Editing a nanobody against a Comamonadaceae carboxypeptidase regulatory-like domain-containing protein

Target sequence: MRKFLFALAAVPAMALAQAPTATSPAAYRCGGVGQDEQQAMKAQAASHDAMLTFAVDNGAYLADVEVQIRDARGATVLQARCGGPLMLVDLPQAGHYLITATAKGQTLRRSAQIGGGGKPERLAFIWPVG

Starting nanobody, numbered sequentially along the chain: QVQLVESGGGLVQAGGSLRLSCAASGSPISIYSVGWYRQAPGKQRDFLAVIRSSGRTRYADSVKGRFTISRDNAKNTAYLQMNSLKVEDTAVYYCAAENLLGGGEEYWGQGTQVTVSS

Predicted complex (target, then binder):
């Protein structure tokens, strides 16, 4: 007679950890097509974590930029295609971020401390002319 | 959609205090970032303070330490506590709500007058 013994594996009780709750995801608004929208978005920038500006080095605004923002741990918190040359950004937490912007096959990188001060970060991404 | 109504403005002596209210209807204020702005005659509208849906706040340098923004989601209302008021704080005060997750539409109140007398 073979008796099958079922070994009860004790599952360790997982303690409920109280982690900080992220209260909102990263959010953005793209625009700035036309002077009226540019003026409105520049005025709004004061209430946001950052405003990104996309241009070429002759001063012309550039649209259709692919934007990625990663936090200090390398996690992507925002990925977007921005249809206008201005981008307002709110991030989930204050901290250090790496921002990459890709247009016409060229990727530019800026890092910044965002959300820690009394003023928004204003970041320009300037591609060389042609 | 959200509708916003400011209240609590009025005449106050320099050094005094006021609390402004921004009552929301039509949507929960909790999903918005809410900001306070002011505009004096002949000047551009100035940013004062914002409280995000997360509870994070930011203040313009001109009011930091004197003004405090807060929110009561149960009352669907945001507040601006204004202390140590100066004559240069005289303006029409506006609240605004924005939900960037929903495409960034802005909603504005009609404003409330604050007058600080010396």
């Amino acid at each position: 007679m073979r008796k099958f013994l079922f070994a009860l594996a004790a599952v360790p009780a997982m303690a409920l950890a109280q982690a900080p709750t992220a209260t909102s995801p990263a959010a953005y608004r793209c625009g700035g097509v036309g002077q009226d929208e540019q003026q409105a978005m520049k005025a709004q920038a004061a209430s946001h974590d950052a405003m990104l500006t996309f241009a070429v080095d002759n001063g012309a605004y550039l649209a259709d930029v692919e934007v990625q923002i990663r936090d200090a741990r390398g996690a992507t918190v925002l990925q977007a295609r921005c249809g206008g040359p201005l981008m307002l950004v709110d991030l989930p937490q204050a901290g250090h971020y790496l921002i990459t912007a890709t247009a016409k096959g060229q990727t530019l990188r800026r890092s910044a401390q965002i959300g820690g001060g009394g003023k928004p970060e204003r970041l320009a991404f300037i591609w060389p002319v042609g | 959609q959200v509708q916003l109504v400011e209240s609590g403005g009025g005449l106050v002596q320099a050094g005094g205090s006021l609390r402004l209210s921004c009552a929301a209807s039509g949507s929960p204020i909790s999903i918005y970032s809410v900001g306070w702005y002011r505009q004096a005659p002949g000047k551009q509208r100035d940013f004062l303070a914002v409280i995000r849906s997360s509870g994070r706040t930011r203040y313009a340098d001109s009011v930091k330490g004197r003004f405090t923004i807060s929110r009561d989601n149960a009352k669907n209302t945001a507040y601006l506590q204004m202390n140590s008021l100066k004559v240069e704080d005289t303006a029409v005060y506006y609240c605004a709500a924005e939900n960037l997750l929903g495409g960034g539409e802005e909603y504005w109140g009609q404003g409330t007058q604050v007058t600080v007398s010396s």

Every structure and effect on binding here is a computed prediction, and none has been measured.

1. The predicted consequence of S53D is preserved binding. In the binder's CDR2 loop, Ser53 only grazes the target's Ser24, while aspartate hydrogen-bonds to it. A bond to a loop serine may be worth little when water can satisfy both partners. The starting design remains the parent sequence, against which candidates are compared.

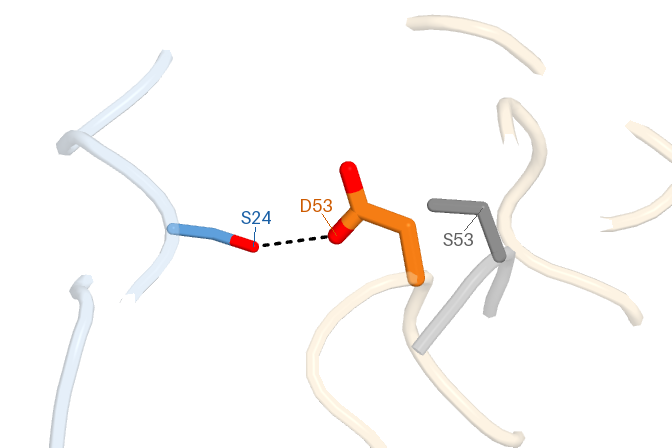
S53D beside the target's Ser24, with the old side chain gray, the new one orange and target residues blue. Throughout, dashed lines are the polar contacts of just the one model drawn; a bond that most other predictions lack is treated as absent in the text.

2. With L101V, modelled binding holds steady. Leu101, in the binder's CDR3 loop, rests against the target's Pro25 and Ala27. The shorter valine keeps only Ala27, while the binder's Leu100 picks up the target's Arg29. Leucine's extra reach seems dispensable, and the parent sequence is unchanged.

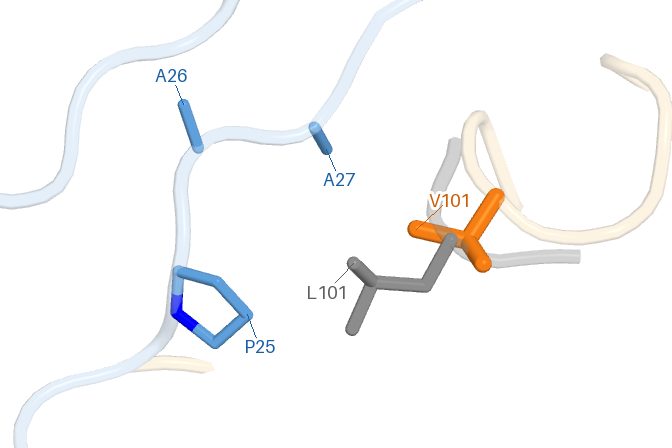
L101V with the target's Pro25, Ala26 and Ala27.

3. L101R is predicted to make the binder bind the target better. Arginine keeps leucine's contact with the target's Ala27 and trades packing on Pro25 for a hydrogen bond to that residue's backbone. It probably suits this spot because its hydrocarbon stem can pack while its tip donates to an exposed carbonyl. This candidate becomes the parent sequence.

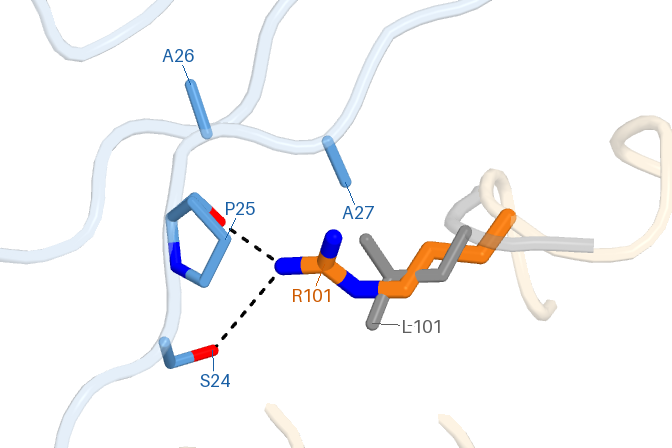
L101R with the target's Ser24 through Ala27.

4. The expected consequence of E98D is weakened binding. In the parent sequence, CDR3's Glu98 hydrogen-bonds to the target's His48. Aspartate, one carbon shorter, forms a salt bridge with the target's Arg29 instead. That appears to be a poor exchange in these surroundings, and Glu98 stays.

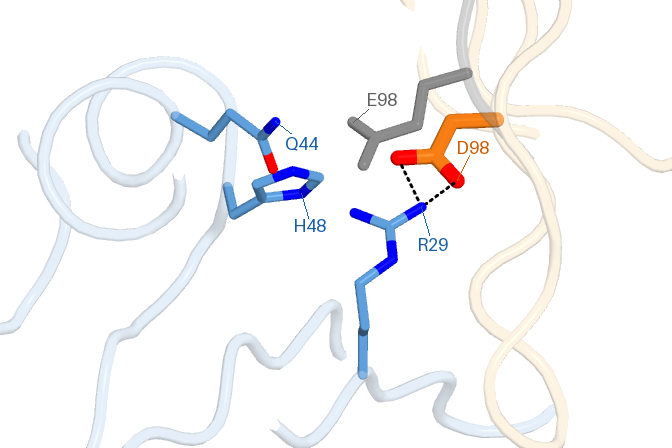
E98D with the target's Arg29, Gln44 and His48.

5. With L100F and E106A, both in CDR3, predicted binding is about the same. Phenylalanine keeps leucine's contacts with the target's Ala27, Tyr28, His48 and Asp90, and spreads onto Arg29 and Leu88. Alanine gives up Glu106's hydrogen bond and packing with the target's Gln44. A gain may be cancelling a loss, or neither edit may matter much. Neither is kept.

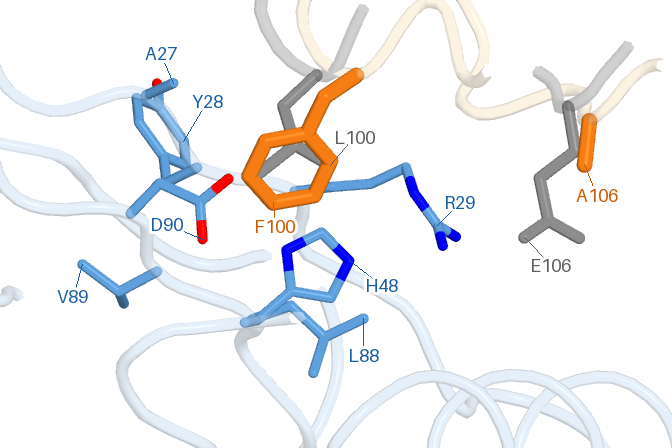
L100F and E106A, with target residues including Ala27, Tyr28, Arg29, His48 and Leu88.

6. V50H makes the binder bind far worse in the prediction. Val50, at the start of CDR2, lies lightly against the target's Ser47, and with histidine there the complex has no reliable placement. A light contact need not mean spare room: the ring may crowd surfaces that have to sit close together. Valine stays.

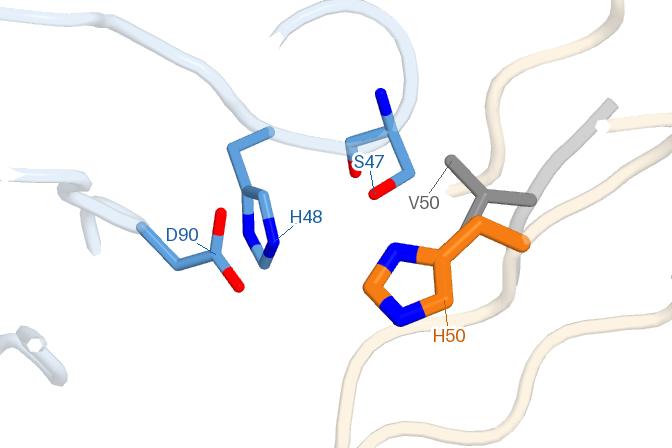
V50H with the target's Ser47, His48 and Asp90.

7. The modelled consequence of V50M with G103Y is greatly weakened binding. The binder's Val50 and CDR3's Gly103 only brush the target's Ser47 and Arg29, respectively. With both enlarged, the binding arrangement is too uncertain to read contacts from. Crowding at position 50 would fit the histidine result, although tyrosine could also contribute. Both edits are dropped.

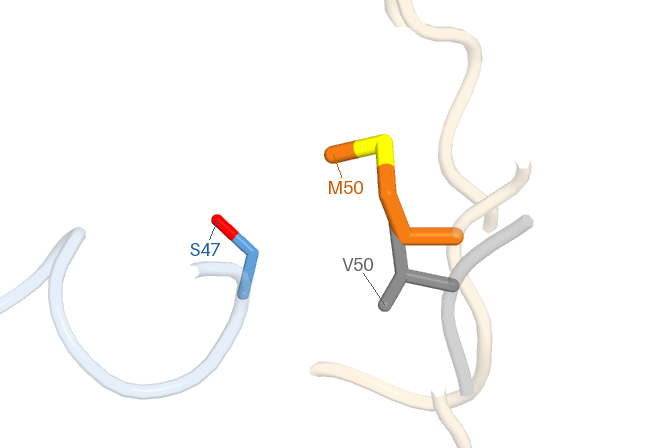
V50M with the target's Ser47.

8. With V50R and L100A, predicted binding weakens sharply, and again no dependable complex emerges. Arginine puts a long, charged side chain beside the target's Ser47, while alanine removes most of the side chain that covered the target's Ala27, Tyr28, His48 and Asp90. Either could be costly, though every candidate enlarging the binder's position 50 has fared this way. The parent sequence stands.

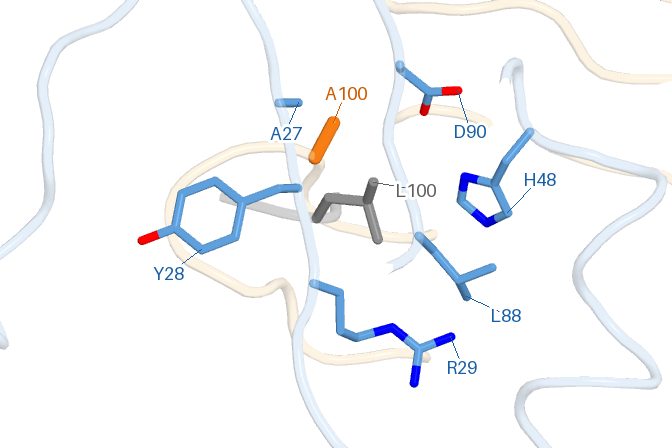
L100A with target residues including Ala27, Tyr28, His48 and Asp90.

9. E106R is expected to make the binder grip the target better. Glu106 packs against the target's Gln44 and hydrogen-bonds to it. Arginine keeps the packing but bonds to Ser47 on the same helix. The binder's Tyr59 also gains a backbone-to-backbone hydrogen bond with the target's Gly116, so the benefit may include a small resettling of the whole interface. E106R joins the parent sequence.

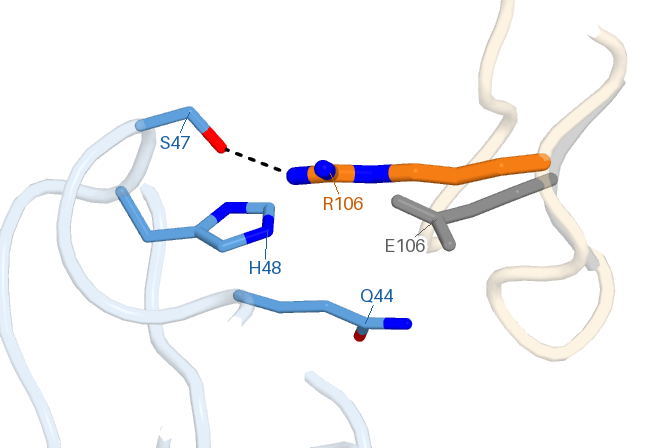
E106R with the target's Gln44, Ser47 and His48.

10. The predicted consequence of E98D with R101Y is much weaker binding. Asp98 loses glutamate's hydrogen bond to the target's His48. Tyr101 still lies on the target's Ala27 but lacks arginine's backbone bond, which in this parent sequence goes to Ala26. The binder's Tyr59 also loses its backbone bonds to the target's Gly116 and Gly118. Losing arginine's bond plausibly matters, but E98D was already unfavorable alone. Neither edit is carried forward.

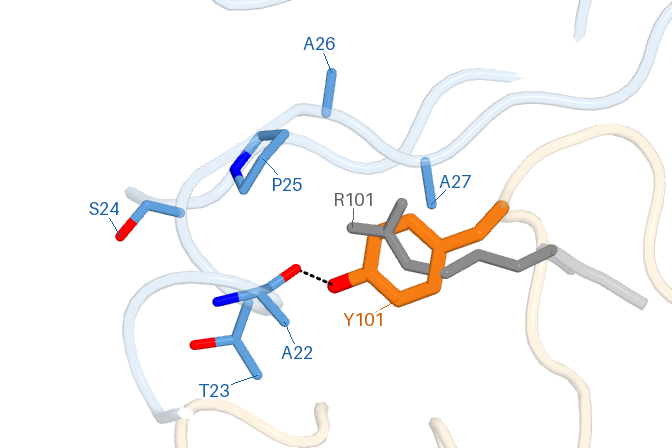
R101Y with the target's Ala22 through Ala27.

11. With T57N and L100I, computed binding weakens. CDR2's position 57 just skims the target's Gly116 with either residue. Isoleucine keeps most of leucine's contacts, but swaps packing on the target's Arg29 for a hydrogen bond to it from the binder's backbone. Elsewhere, bonds shift, and the binder's Arg58 and Arg106 lose theirs to the target's His48 backbone and Ser47. Branching next to the backbone may nudge CDR3, but the edits cannot be separated. Both are dropped.

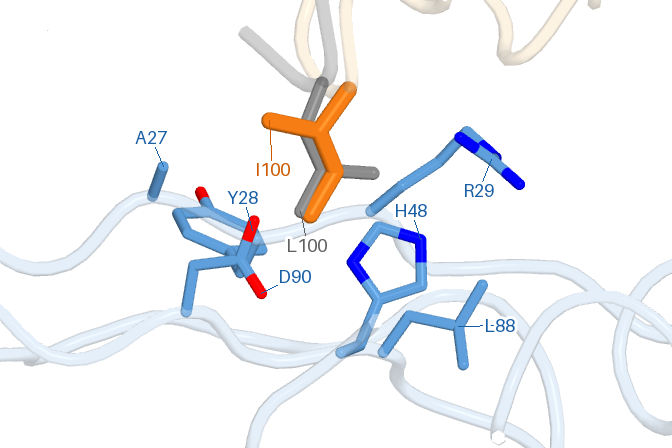
L100I with target residues including Ala27, Tyr28, Arg29, His48 and Leu88.

12. Together, R58K and E98D make the binder bind better in the prediction. CDR2's Arg58 hydrogen-bonds to the target backbone at His48 and Gly118 and forms a salt bridge with Asp49. Lysine gives up that bridge and bonds to the backbone at Ala46 and His48, still lying against Gly116 and Gly117. Its compact tip may suit the carbonyls at this helix end. Asp98 makes only glancing contacts, while the binder's Gly104 gains a backbone bond to the target's Gln44. E98D's earlier showing makes lysine the likelier contributor, but aspartate may behave differently in this setting. Both enter the parent sequence.

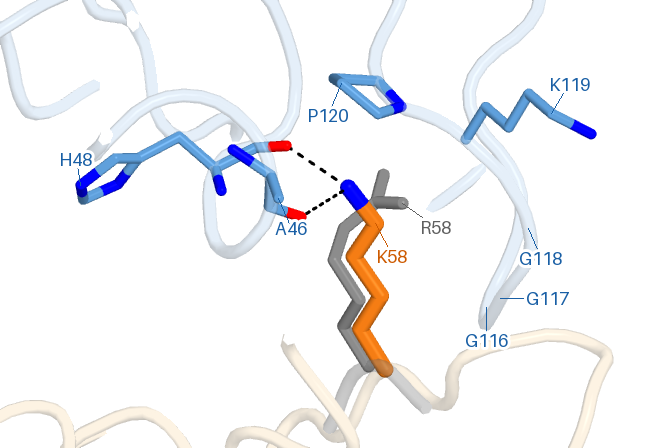
R58K with the target's Ala46, His48 and Gly116 through Pro120.

13. The expected consequence of P28T is essentially unchanged binding. Neither residue at this CDR1 position makes lasting contact with the target. The binder's Tyr37 and Arg56 lose hydrogen bonds to the target's Ser47 and Gly115 backbone, respectively, at no apparent cost. Pro28 stays.

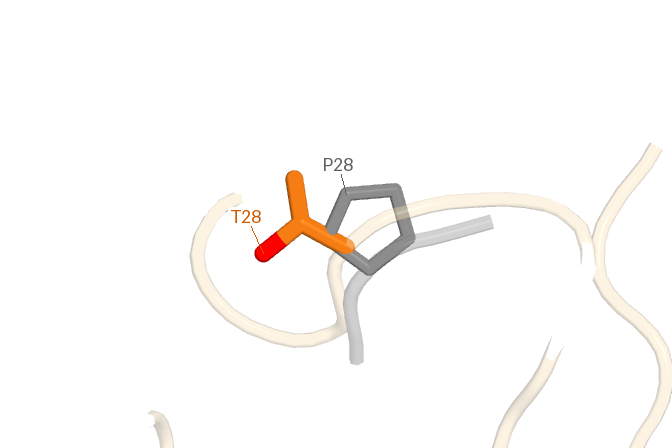
P28T, with no target residue close enough to draw.

14. With T57I, predicted binding holds steady. Isoleucine, like threonine, only grazes the target's Gly116. Replacing the hydroxyl with hydrocarbon presumably achieves little because there is almost nothing to bury it against. The parent sequence keeps Thr57.

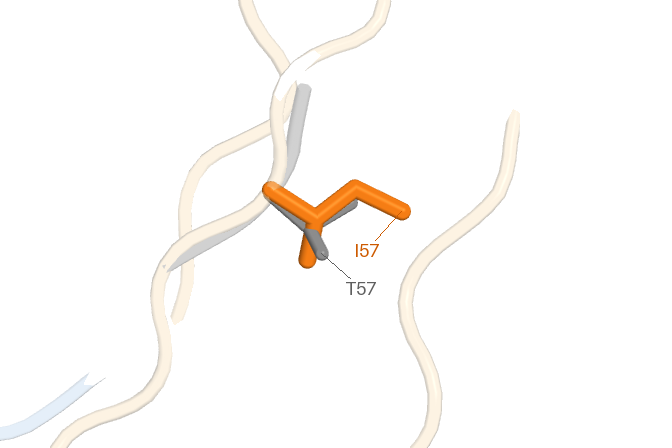
T57I, with no target residue near enough to be shown.

15. G102L and G104L, both in CDR3, are predicted to make the binder bind better. Position 102 goes from no stable contact to a light touch on the target's Arg29. Leu104 keeps glycine's backbone bond to the target's Gln44 and adds packing against Arg29, Glu37 and Met41, a reminder that charged residues also offer hydrocarbon surface. The backbones of the binder's Leu100 and Arg101 now bond to Arg29 too. The contacts point toward Leu104, although replacing either glycine could steady the loop. This candidate becomes the parent sequence.

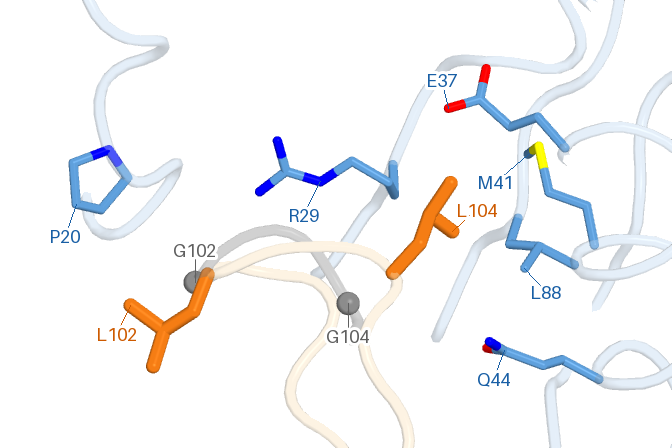
G104L and G102L, with target residues including Arg29, Glu37, Met41 and Gln44.

16. The modelled consequence of R106K is preserved binding. Lysine still packs on the target's Gln44 but loses arginine's hydrogen bond to Ser47, and the binder's Asp98 comes near the target's like-charged Asp90. The Ser47 bond therefore seems dispensable, and the earlier gain from E106R may owe more to replacing an acid with a long, positive side chain. Arg106 stays.

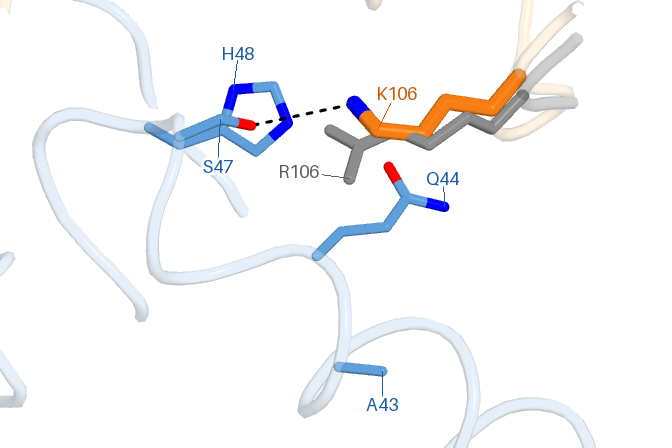
R106K with the target's Ala43, Gln44, Ser47 and His48.

17. With G103A and L104T, predicted binding weakens. Ala103 loses glycine's faint contact with the target's Arg29. Thr104 bonds to Arg29 through its backbone, but gives up leucine's packing on the target's Arg29, Glu37 and Met41 and the bond to Gln44. The binder's Leu100 and Arg101 lose their backbone bonds to Arg29. This fits a need for hydrophobic bulk at 104, though alanine may also restrict the loop. Neither edit is kept.

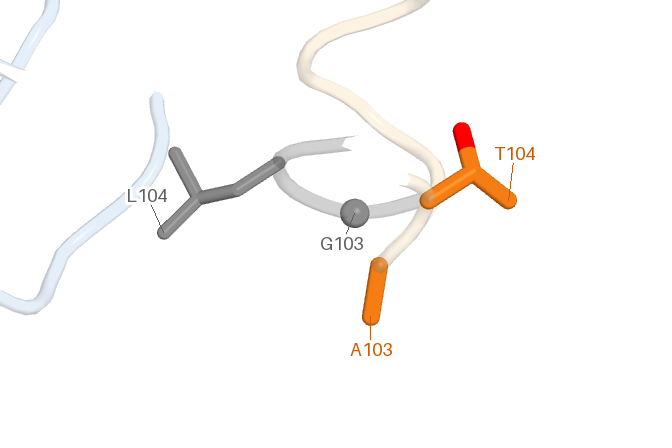
L104T and G103A, with the old binder laid onto the new pose and no target residue close enough to draw.

The best design overall is candidate 15, carrying R58K, E98D, L101R, G102L, G104L and E106R. It is predicted to bind far better than the starting design, with a confidently modelled interface.

Final sequence: QVQLVESGGGLVQAGGSLRLSCAASGSPISIYSVGWYRQAPGKQRDFLAVIRSSGRTKYADSVKGRFTISRDNAKNTAYLQMNSLKVEDTAVYYCAADNLRLGLERYWGQGTQVTVSS

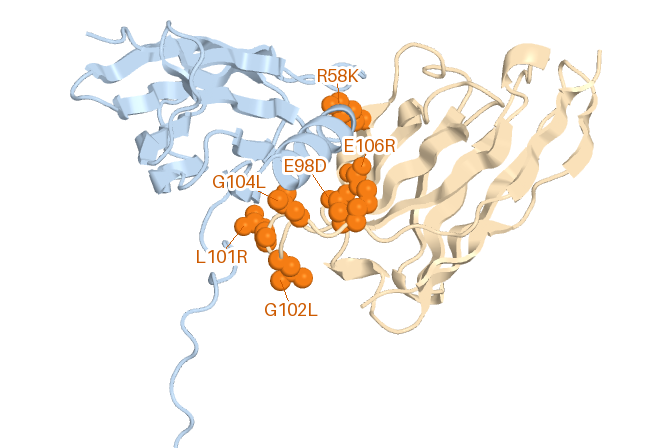
The whole final complex, with the target pale blue, the binder pale orange and side chains that differ from the start as orange spheres.

The predictions favor a binder that fits closely around the target's Ala46 to Asp49. The binder's framework Phe47 and small Val50 lie against this stretch. Arg52 and Arg56 pair with the target's Asp49, and Arg52 also with Asp90, although neither arginine was varied. Lysine at 58, adopted together with Asp98, bonds to the target backbone at the helix end, while the backbone of the binder's Tyr59 meets the target's glycine-rich loop.

In CDR3, the predictions favor a sizeable hydrophobic residue at 100, such as leucine, over the target's Ala27 to Arg29, His48 and Leu88. They favor arginine at 101 to reach the backbone of the target's Thr21 to Pro25 loop, leucine at 104 (adopted with Leu102) against the target's Arg29, Glu37 and Met41, and arginine or lysine at 106 beside the target's Gln44.

Above all, they argue against larger residues at the binder's position 50. Asp98 is unfavorable on its own, and Ile100, Tyr101 and Thr104 merit caution, though each appears only alongside another edit. The single edits at the binder's positions 28, 53 and 57 offer no predicted gain.